# A nanobody against a phosphoribosyltransferase domain-containing protein

The nanobody covered a patch of this phosphoribosyltransferase domain-containing protein where a helix, a short strand and neighboring loops meet. The surface offered hydrophobic side chains, backbone groups available for hydrogen bonding, and charges of both signs.

Target sequence: MEKHFLDEETLIQDAFRLGVKILESGFRPTFIVGLWRGGSSVGIYVQECLQTLGVKTDHISLRTSYKGQPAYQSMVNNPEDIRVHGTQYLVENLNADDGLLIVDDVFSSGQNISAVLQRLKKHLKCNLPTDIRIATLYQKPSMNQTDFGPDYYLHETDDWLVFPYELTGLSIEEIAQHKPHVSPLLVHDLVETAPEA

Starting nanobody: DVQLVESGGGLVQPGGSLRLSCAASESVFRPLQLAWYRQGPGEQRELVAVIPFFGITTYADSVKGRFTISRDNAKNMVYLLMSNLRPEDTAVYYCNRAPGDPWGQGTQVTVSS

Predicted starting complex, target first:
Amino acid sequence: MEKHFLDEETLIQDAFRLGVKILESGFRPTFIVGLWRGGSSVGIYVQECLQTLGVKTDHISLRTSYKGQPAYQSMVNNPEDIRVHGTQYLVENLNADDGLLIVDDVFSSGQNISAVLQRLKKHLKCNLPTDIRIATLYQKPSMNQTDFGPDYYLHETDDWLVFPYELTGLSIEEIAQHKPHVSPLLVHDLVETAPEA
Amino acid sequence: DVQLVESGGGLVQPGGSLRLSCAASESVFRPLQLAWYRQGPGEQRELVAVIPFFGITTYADSVKGRFTISRDNAKNMVYLLMSNLRPEDTAVYYCNRAPGDPWGQGTQVTVSS
């Protein structure tokens, strides 16, 4: 499985293209949920695009965590082991007539989104928005463990994607080769008792 | 752009059955939920059935017990099985994610002797 390194400028342009695709579909969301990490980043650009084109939204970032401490969400096989954090604002502010847009960078197994939707259904009940849609830049259909996928997407891939904001899991050599503006920053010698700026 | 295409309509006698199909133009398009709507002659478009990923299917009161919405993930299809059809079920049937999305051509169901 070869890694595909995404550059920041391409990611930003694609996030704006995703926003345009949503607008052109006729969907007018009232609320955006960005899934930490990449969905928060992509969600900012999507929201900026939509606001510039006349669609105002409220927003929040949510995150998930896993029992048993797996390294990545893609390693979780059971959505019941996924905790969803930060939903209180949604519980207090969403109604059935809202249009909810859930944003992530890639749709892979779909387990994190499934957990978010299950949590919202449980807590919102009859107030759950009747129009909920999912937008991602990429999807990996072969990895999908759910009965649904993104309503909006730009690309399909089976590659290991490395997003511009990702360093975890990369070797020093990979960072030097593919992120040369970052590599010099990482040689900083940190003192454990007093990390300096 | 992804399009939803309705099919399976036709002429049927009262008491008969039909199965409507909803297909996406792209095989990877799997919306979180889909719904069937219908519009009879001179009437407003009305919701008939909803198949959400989470929760239970829902139906308009006028079709409960007679219509069944279902999803076949292997074929990426959503169906509406209509049983015990009545003349008042005569309409153009549409599938859509939500009313804000563009409507397809629909499929005509005519219940007449």

All structures and binding outcomes described here were computed, not measured. Numbering is sequential along each chain and follows no antibody scheme.

Initially, the binder's Leu32 in CDR1 sat among target Leu117, Ile132, Ile134 and Phe148, while CDR2 leaned on the helix. In CDR3, Arg97 and Asp101 formed salt bridges with target Asp151 and Arg133, respectively. Each mutant was made from, and compared with, the best sequence so far, called the working design.

## Mutant 1

Val28Phe + Phe29Asn was strongly disfavored by the calculation. In CDR1, Val28 had rested against target Gln139, Pro141, Tyr153 and Glu156, and Phe29 against target Asp151. The mutant could not be placed reliably, perhaps because of added bulk at 28 or the lost ring at 29.

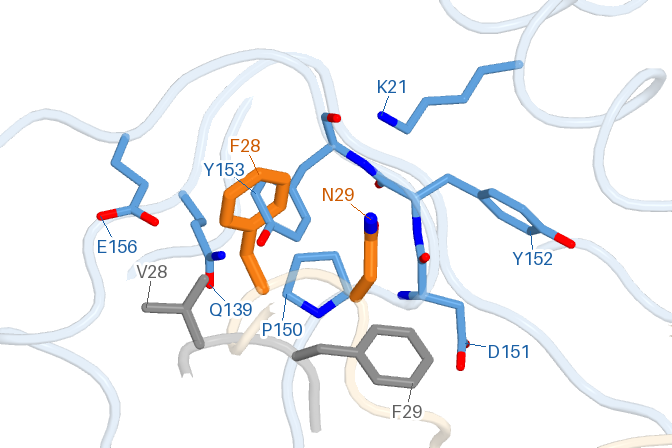
Val28Phe + Phe29Asn overlaid on the earlier pose, with old side chains gray, new ones orange, and target residues including Gln139, Asp151 and Tyr153 blue. Dashes in these pictures mark polar contacts in a single prediction; some don't hold up in repeat predictions, and the text doesn't count them.

## Mutant 2

Phe54Tyr + Pro102Leu underperformed badly in silico. Phe54 in CDR2 had lain against target Leu117 and Gln118, while Pro102 in CDR3 grazed target Ser25. No dependable pose emerged. A hydroxyl can be costly to bury and removing proline can loosen a loop, so either replacement could have been responsible.

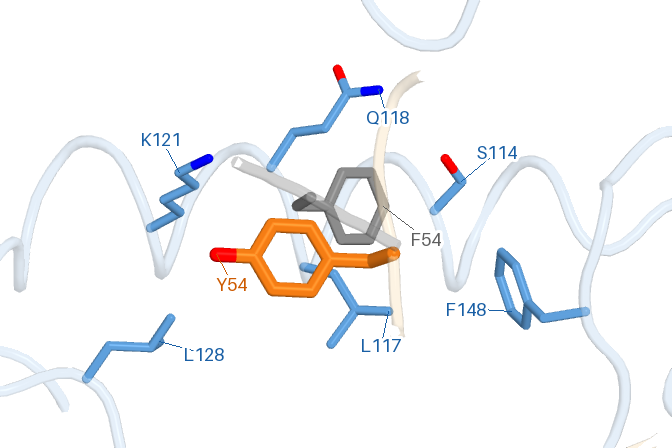
Phe54Tyr beside target Ser114, Leu117, Gln118 and Lys121.

## Mutant 3

With Arg30Gly + Pro102Thr, the design fared far worse in silico. Arg30 in CDR1 had contacted target Phe148 and shared a backbone hydrogen bond with target Gly149. Glycine removed that side chain and may have made the loop too flexible, but the pose was uncertain and Pro102 had also changed.

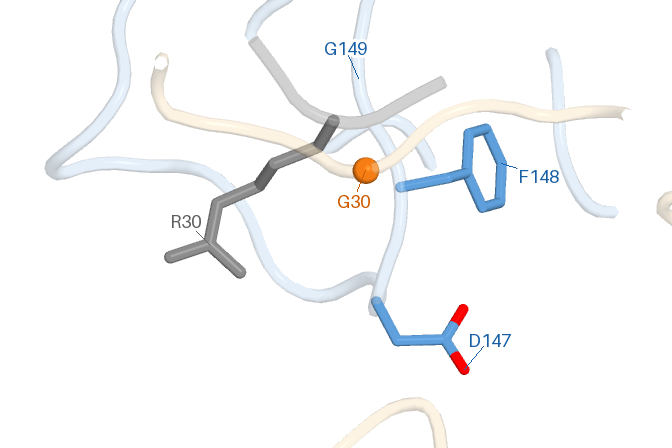
Arg30Gly with target Asp147, Phe148 and Gly149.

## Mutant 4

Pro31Ser + Asp101Glu was heavily disfavored by the calculation. Pro31 in CDR1 had only brushed target Phe148 and Asp151, whereas binder Asp101 had paired with target Arg133. Although the charge was preserved, no trustworthy pose remained. Glutamate's extra length or a looser CDR1 might explain this.

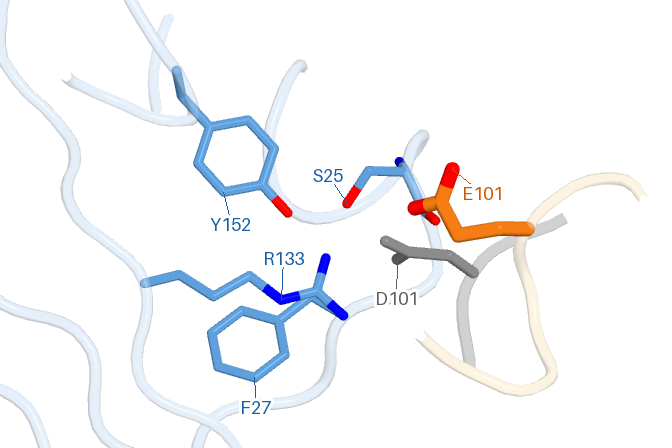
Asp101Glu near target Ser25, Phe27, Arg133 and Tyr152.

## Mutant 5

The CDR1 pair Phe29Ala + Gln33Thr underperformed by a wide margin in silico. Phe29 had touched target Asp151, and Gln33 had hydrogen-bonded to the backbone of target Thr130. The shorter replacements may have fallen out of reach, though the model was too uncertain to show it.

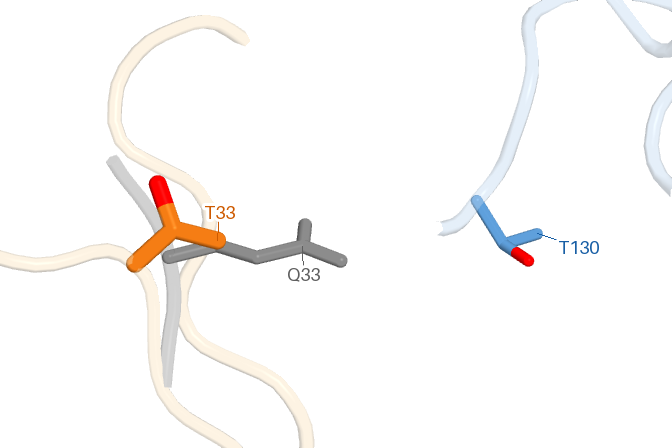
Gln33Thr superimposed on the earlier pose beside target Thr130.

## Mutant 6

For Gly55Val + Arg97Asn, the calculation was sharply unfavorable. Gly55 in CDR2 had skimmed target Lys121. Neutralizing binder Arg97 removed a like charge near target Arg133, but also the salt bridge to target Asp151. Without a reliable pose, that loss could not be separated from possible strain at Val55.

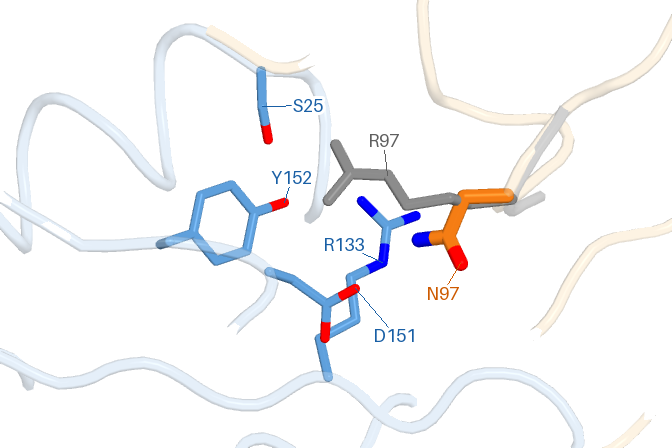
Arg97Asn laid onto the earlier pose near target Arg133 and Asp151.

## Mutant 7

Arg30Tyr + Pro102Gln fell far behind the working design in silico. A rigid ring replaced the flexible, positive side chain beside target Phe148, and the binder lost its proline near target Ser25. The new contacts were too uncertain to supply an explanation.

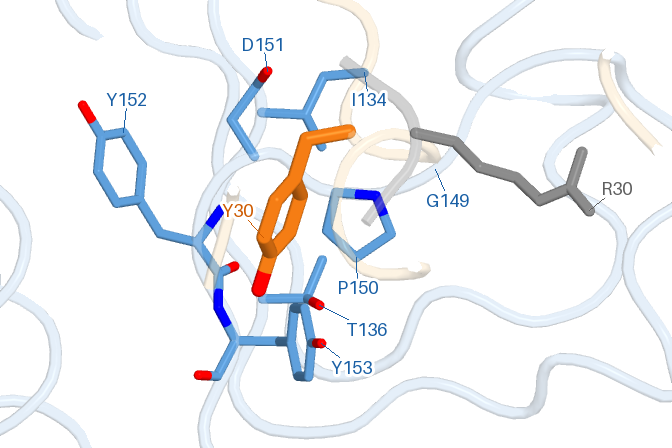
Arg30Tyr overlaid on the earlier pose with target Ile134, Gly149, Pro150 and Asp151.

## Mutant 8

Val28Ile + Arg30Lys was disfavored by the calculation. Both CDR1 replacements were conservative, enlarging the branched side chain near target Tyr153 and keeping a positive charge near target Phe148. Even so, the mutant found no convincing placement, and the cause remained unclear.

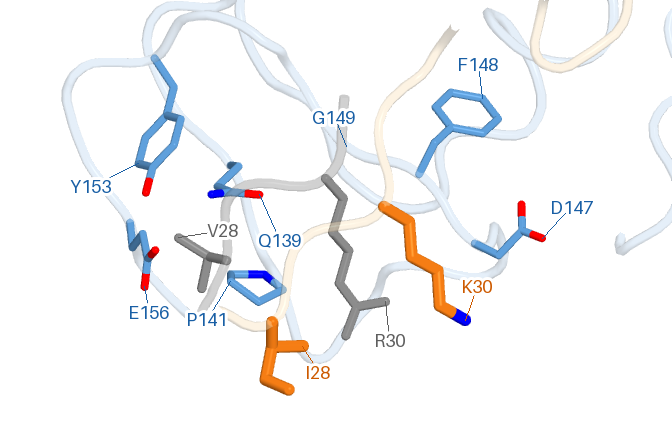
Val28Ile + Arg30Lys with target Gln139, Pro141, Phe148 and Tyr153.

## Mutant 9

In CDR3, Ala98Ser + Pro102Tyr greatly underperformed in silico. Ala98 had made glancing contact with target Asp131 and Arg133, as had Pro102 with target Ser25. Larger, hydroxyl-bearing residues may have disturbed the loop, but the pose was unresolved. The starting nanobody remained the working design.

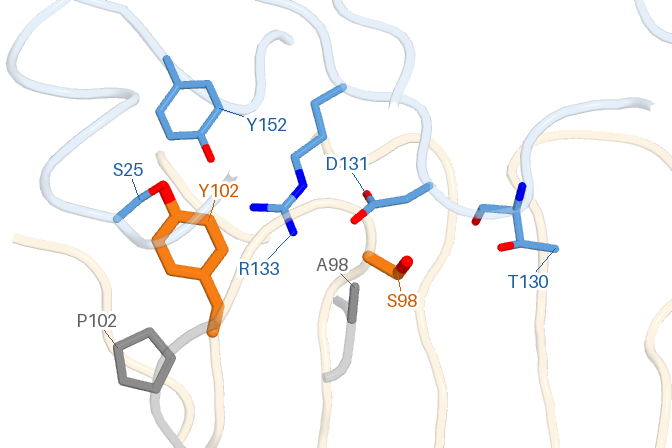
Ala98Ser + Pro102Tyr placed on the earlier pose near target Ser25, Asp131 and Arg133.

## Mutant 10

Pro52Phe + Ala98Gly was strongly favored by the calculation and became the working design. Pro52 in CDR2 had made no consistent contact, whereas Phe52 lay against target Leu128 and Thr130. Gly98, like the alanine before it, only grazed target Asp131 and Arg133.

The pose shifted, and binder Gln33 gained hydrogen bonds to target Asp131 and the backbone of target Ile132. Binder Glu26 lost its hydrogen bond to target Tyr153, and Val28 left target Gln139 and Pro141. The new ring plausibly helped by covering nonpolar surface, although glycine may also have let the nanobody settle differently.

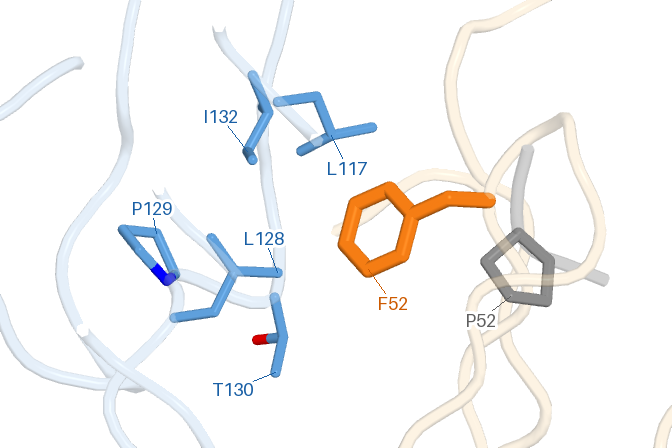
Pro52Phe with target Leu128, Pro129 and Thr130.

## Mutant 11

Gln33Thr + Thr58Asn underperformed the new working design in silico. Thr33 lost glutamine's hydrogen bonds to the target strand and scarcely reached target Ile132, suggesting that it was too short. Position 58 in CDR2 had no stable contact either way. Binder Glu26 recovered its bond to target Tyr153, but Arg97 lost its salt bridge to target Asp151.

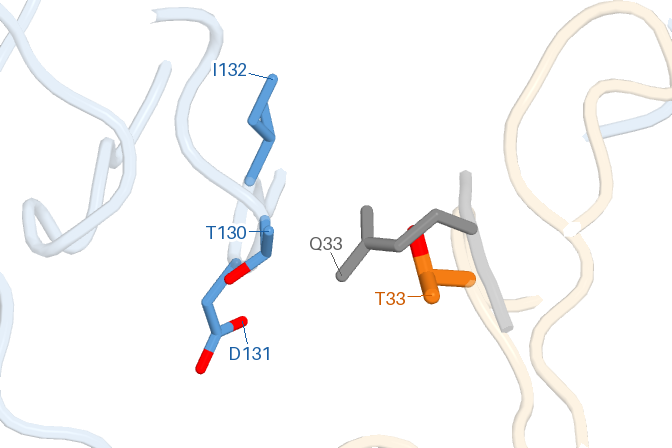
Gln33Thr facing target Thr130, Asp131 and Ile132.

## Mutant 12

Arg30Lys + Ile56Phe outperformed the working design in silico, and both replacements were kept. Lys30 preserved arginine's contacts with target Asp147 and Phe148 and the backbone bond to target Gly149. In CDR2, Phe56 retained isoleucine's contact with target Lys121 and also reached target Leu128, while binder Phe54 withdrew from target Ser114 and Gln118. Broader aromatic coverage is a plausible explanation, but Phe56 was not tested alone.

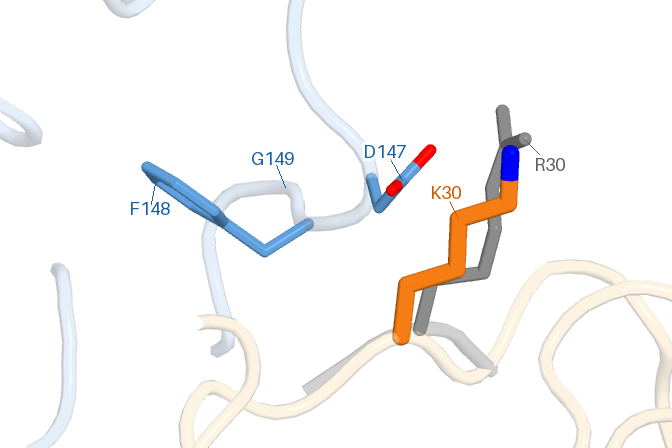
Arg30Lys beside target Asp147, Phe148 and Gly149.

## Mutant 13

Pro31Leu + Gln33Asn was strongly disfavored by the calculation. Like proline, Leu31 hardly engaged target Phe148 and Asp151. Asn33 bonded to the backbone of target Thr130 instead of to Asp131 and Ile132, as though its shorter side chain could not deliver the amide to the strand. Binder Lys30 also lost contact with target Phe148.

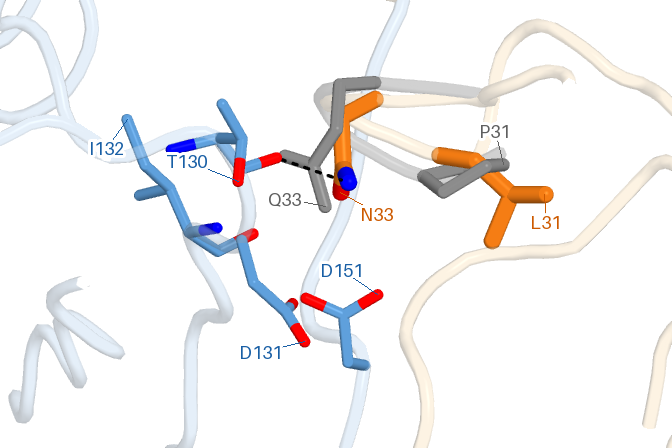
Pro31Leu + Gln33Asn with target Thr130, Asp131, Ile132 and Asp151.

## Mutant 14

Combining Phe29Ala + Gln33Asn gave a far poorer result in silico. Position 29 had no persistent contact before or after, while Asn33 again traded the strand hydrogen bonds for the backbone of target Thr130. The pose moved, separating binder Lys30 from target Phe148 and Gly149, and binder Leu32 from target Leu117. Glutamine may therefore have helped hold CDR1 in register.

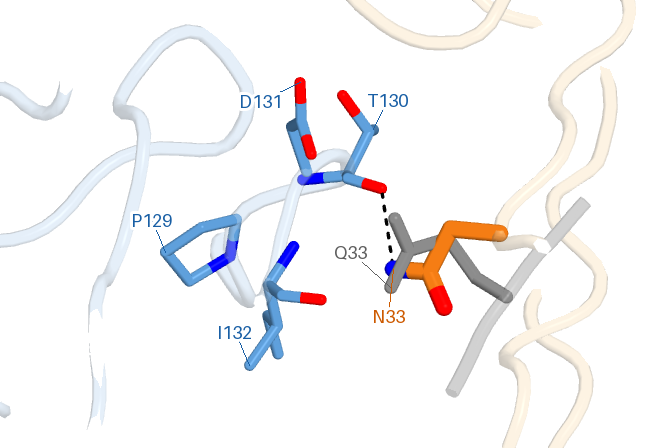
Gln33Asn near target Pro129, Thr130, Asp131 and Ile132.

## Mutant 15

Gln33Asn + Leu34Met underperformed severely in silico. Gln33 had bonded to target Asp131 and Ile132, whereas its CDR1 neighbor Leu34 had no regular partner on the target. No reliable pose was obtained. The result fitted a need for glutamine's reach, though methionine could have contributed.

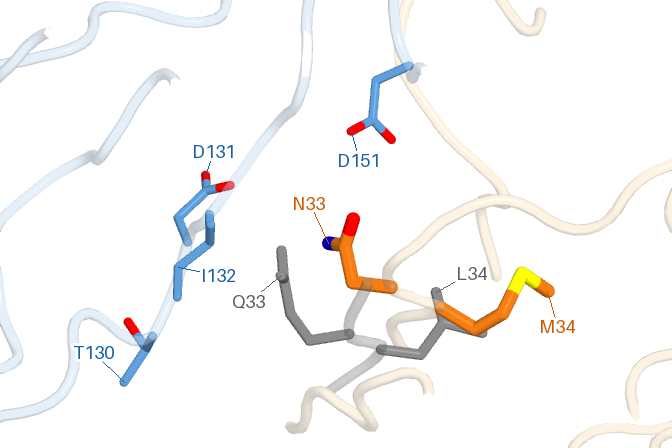
Gln33Asn + Leu34Met with target Thr130, Asp131, Ile132 and Asp151.

## Mutant 16

The CDR3 pair Gly98His + Gly100Ser was heavily disfavored by the calculation. Gly98 had lightly touched target Asp131 and Arg133, and Gly100 target Ser25 and Gly26. Histidine may have crowded the strand or reshaped the loop, but the mutant's placement was too doubtful to tell.

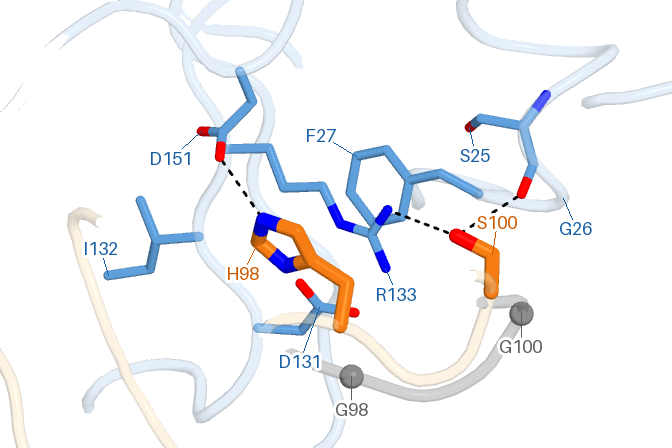
Gly98His + Gly100Ser near target Ser25, Gly26, Asp131 and Arg133.

## Mutant 17

Gly55Asp + Gly100Thr was favored by the calculation and carried forward. Where glycine had merely brushed the surface, Thr100 nestled against target Gly26 and hydrogen-bonded to its backbone, a role suited to a small hydroxyl-bearing side chain. Position 55 made no lasting contact as either residue, though an indirect effect remained possible. Binder Phe53 gained target Leu128 and Ile132, Phe54 regained target Ser114, and Pro99 lost target Asp131.

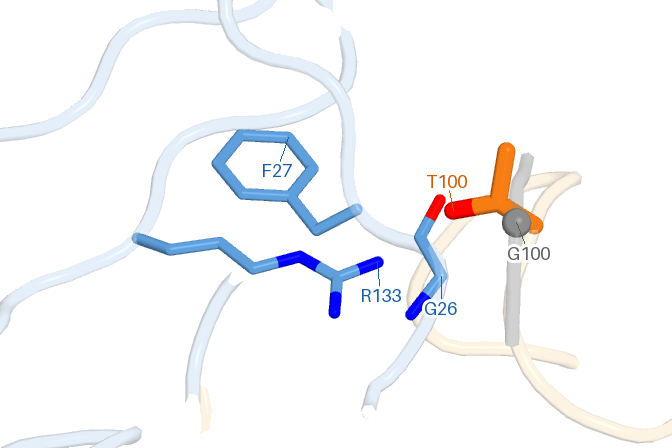
Gly100Thr with target Gly26, Phe27 and Arg133.

## What this target wants from a binder

Mutant 17 was the best design overall and far outperformed the start in silico. It carried Arg30Lys + Pro52Phe + Gly55Asp + Ile56Phe + Ala98Gly + Gly100Thr.

Final nanobody: DVQLVESGGGLVQPGGSLRLSCAASESVFKPLQLAWYRQGPGEQRELVAVIFFFDFTTYADSVKGRFTISRDNAKNMVYLLMSNLRPEDTAVYYCNRGPTDPWGQGTQVTVSS

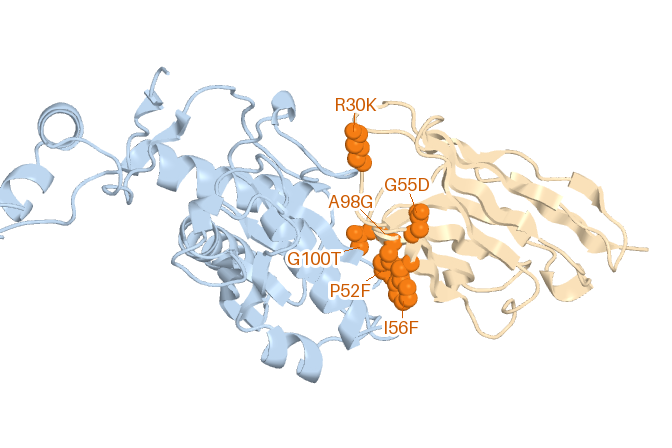
The final complex, with the target pale blue, the binder pale orange, and side chains that differ from the start as orange spheres.

The predictions favored a hydrophobic center. In the confidently modelled final interface, binder Leu32 sat among target Leu117, Ile132, Ile134 and Phe148. Phenylalanines at binder positions 52, 53, 54 and 56 covered the helix and the loop around target Leu128, while binder Leu47 and Val50 met target Thr130.

Around that center, they favored polar groups with suitable reach: glutamine at 33 for target Asp131 and the Ile132 backbone, and threonine at 100 for the backbone of target Gly26. A long, positive side chain at 30 lay along target Phe148, and binder Arg97 and Asp101 complemented target Asp151 and Arg133.

The predictions argued against shortening binder Gln33, enlarging position 98, altering the salt-bridging residues, or replacing Pro31 or Pro102. Mutants changing binder Val28 or Phe29 also underperformed. Because every replacement came with a partner, these preferences are inferences from paired changes.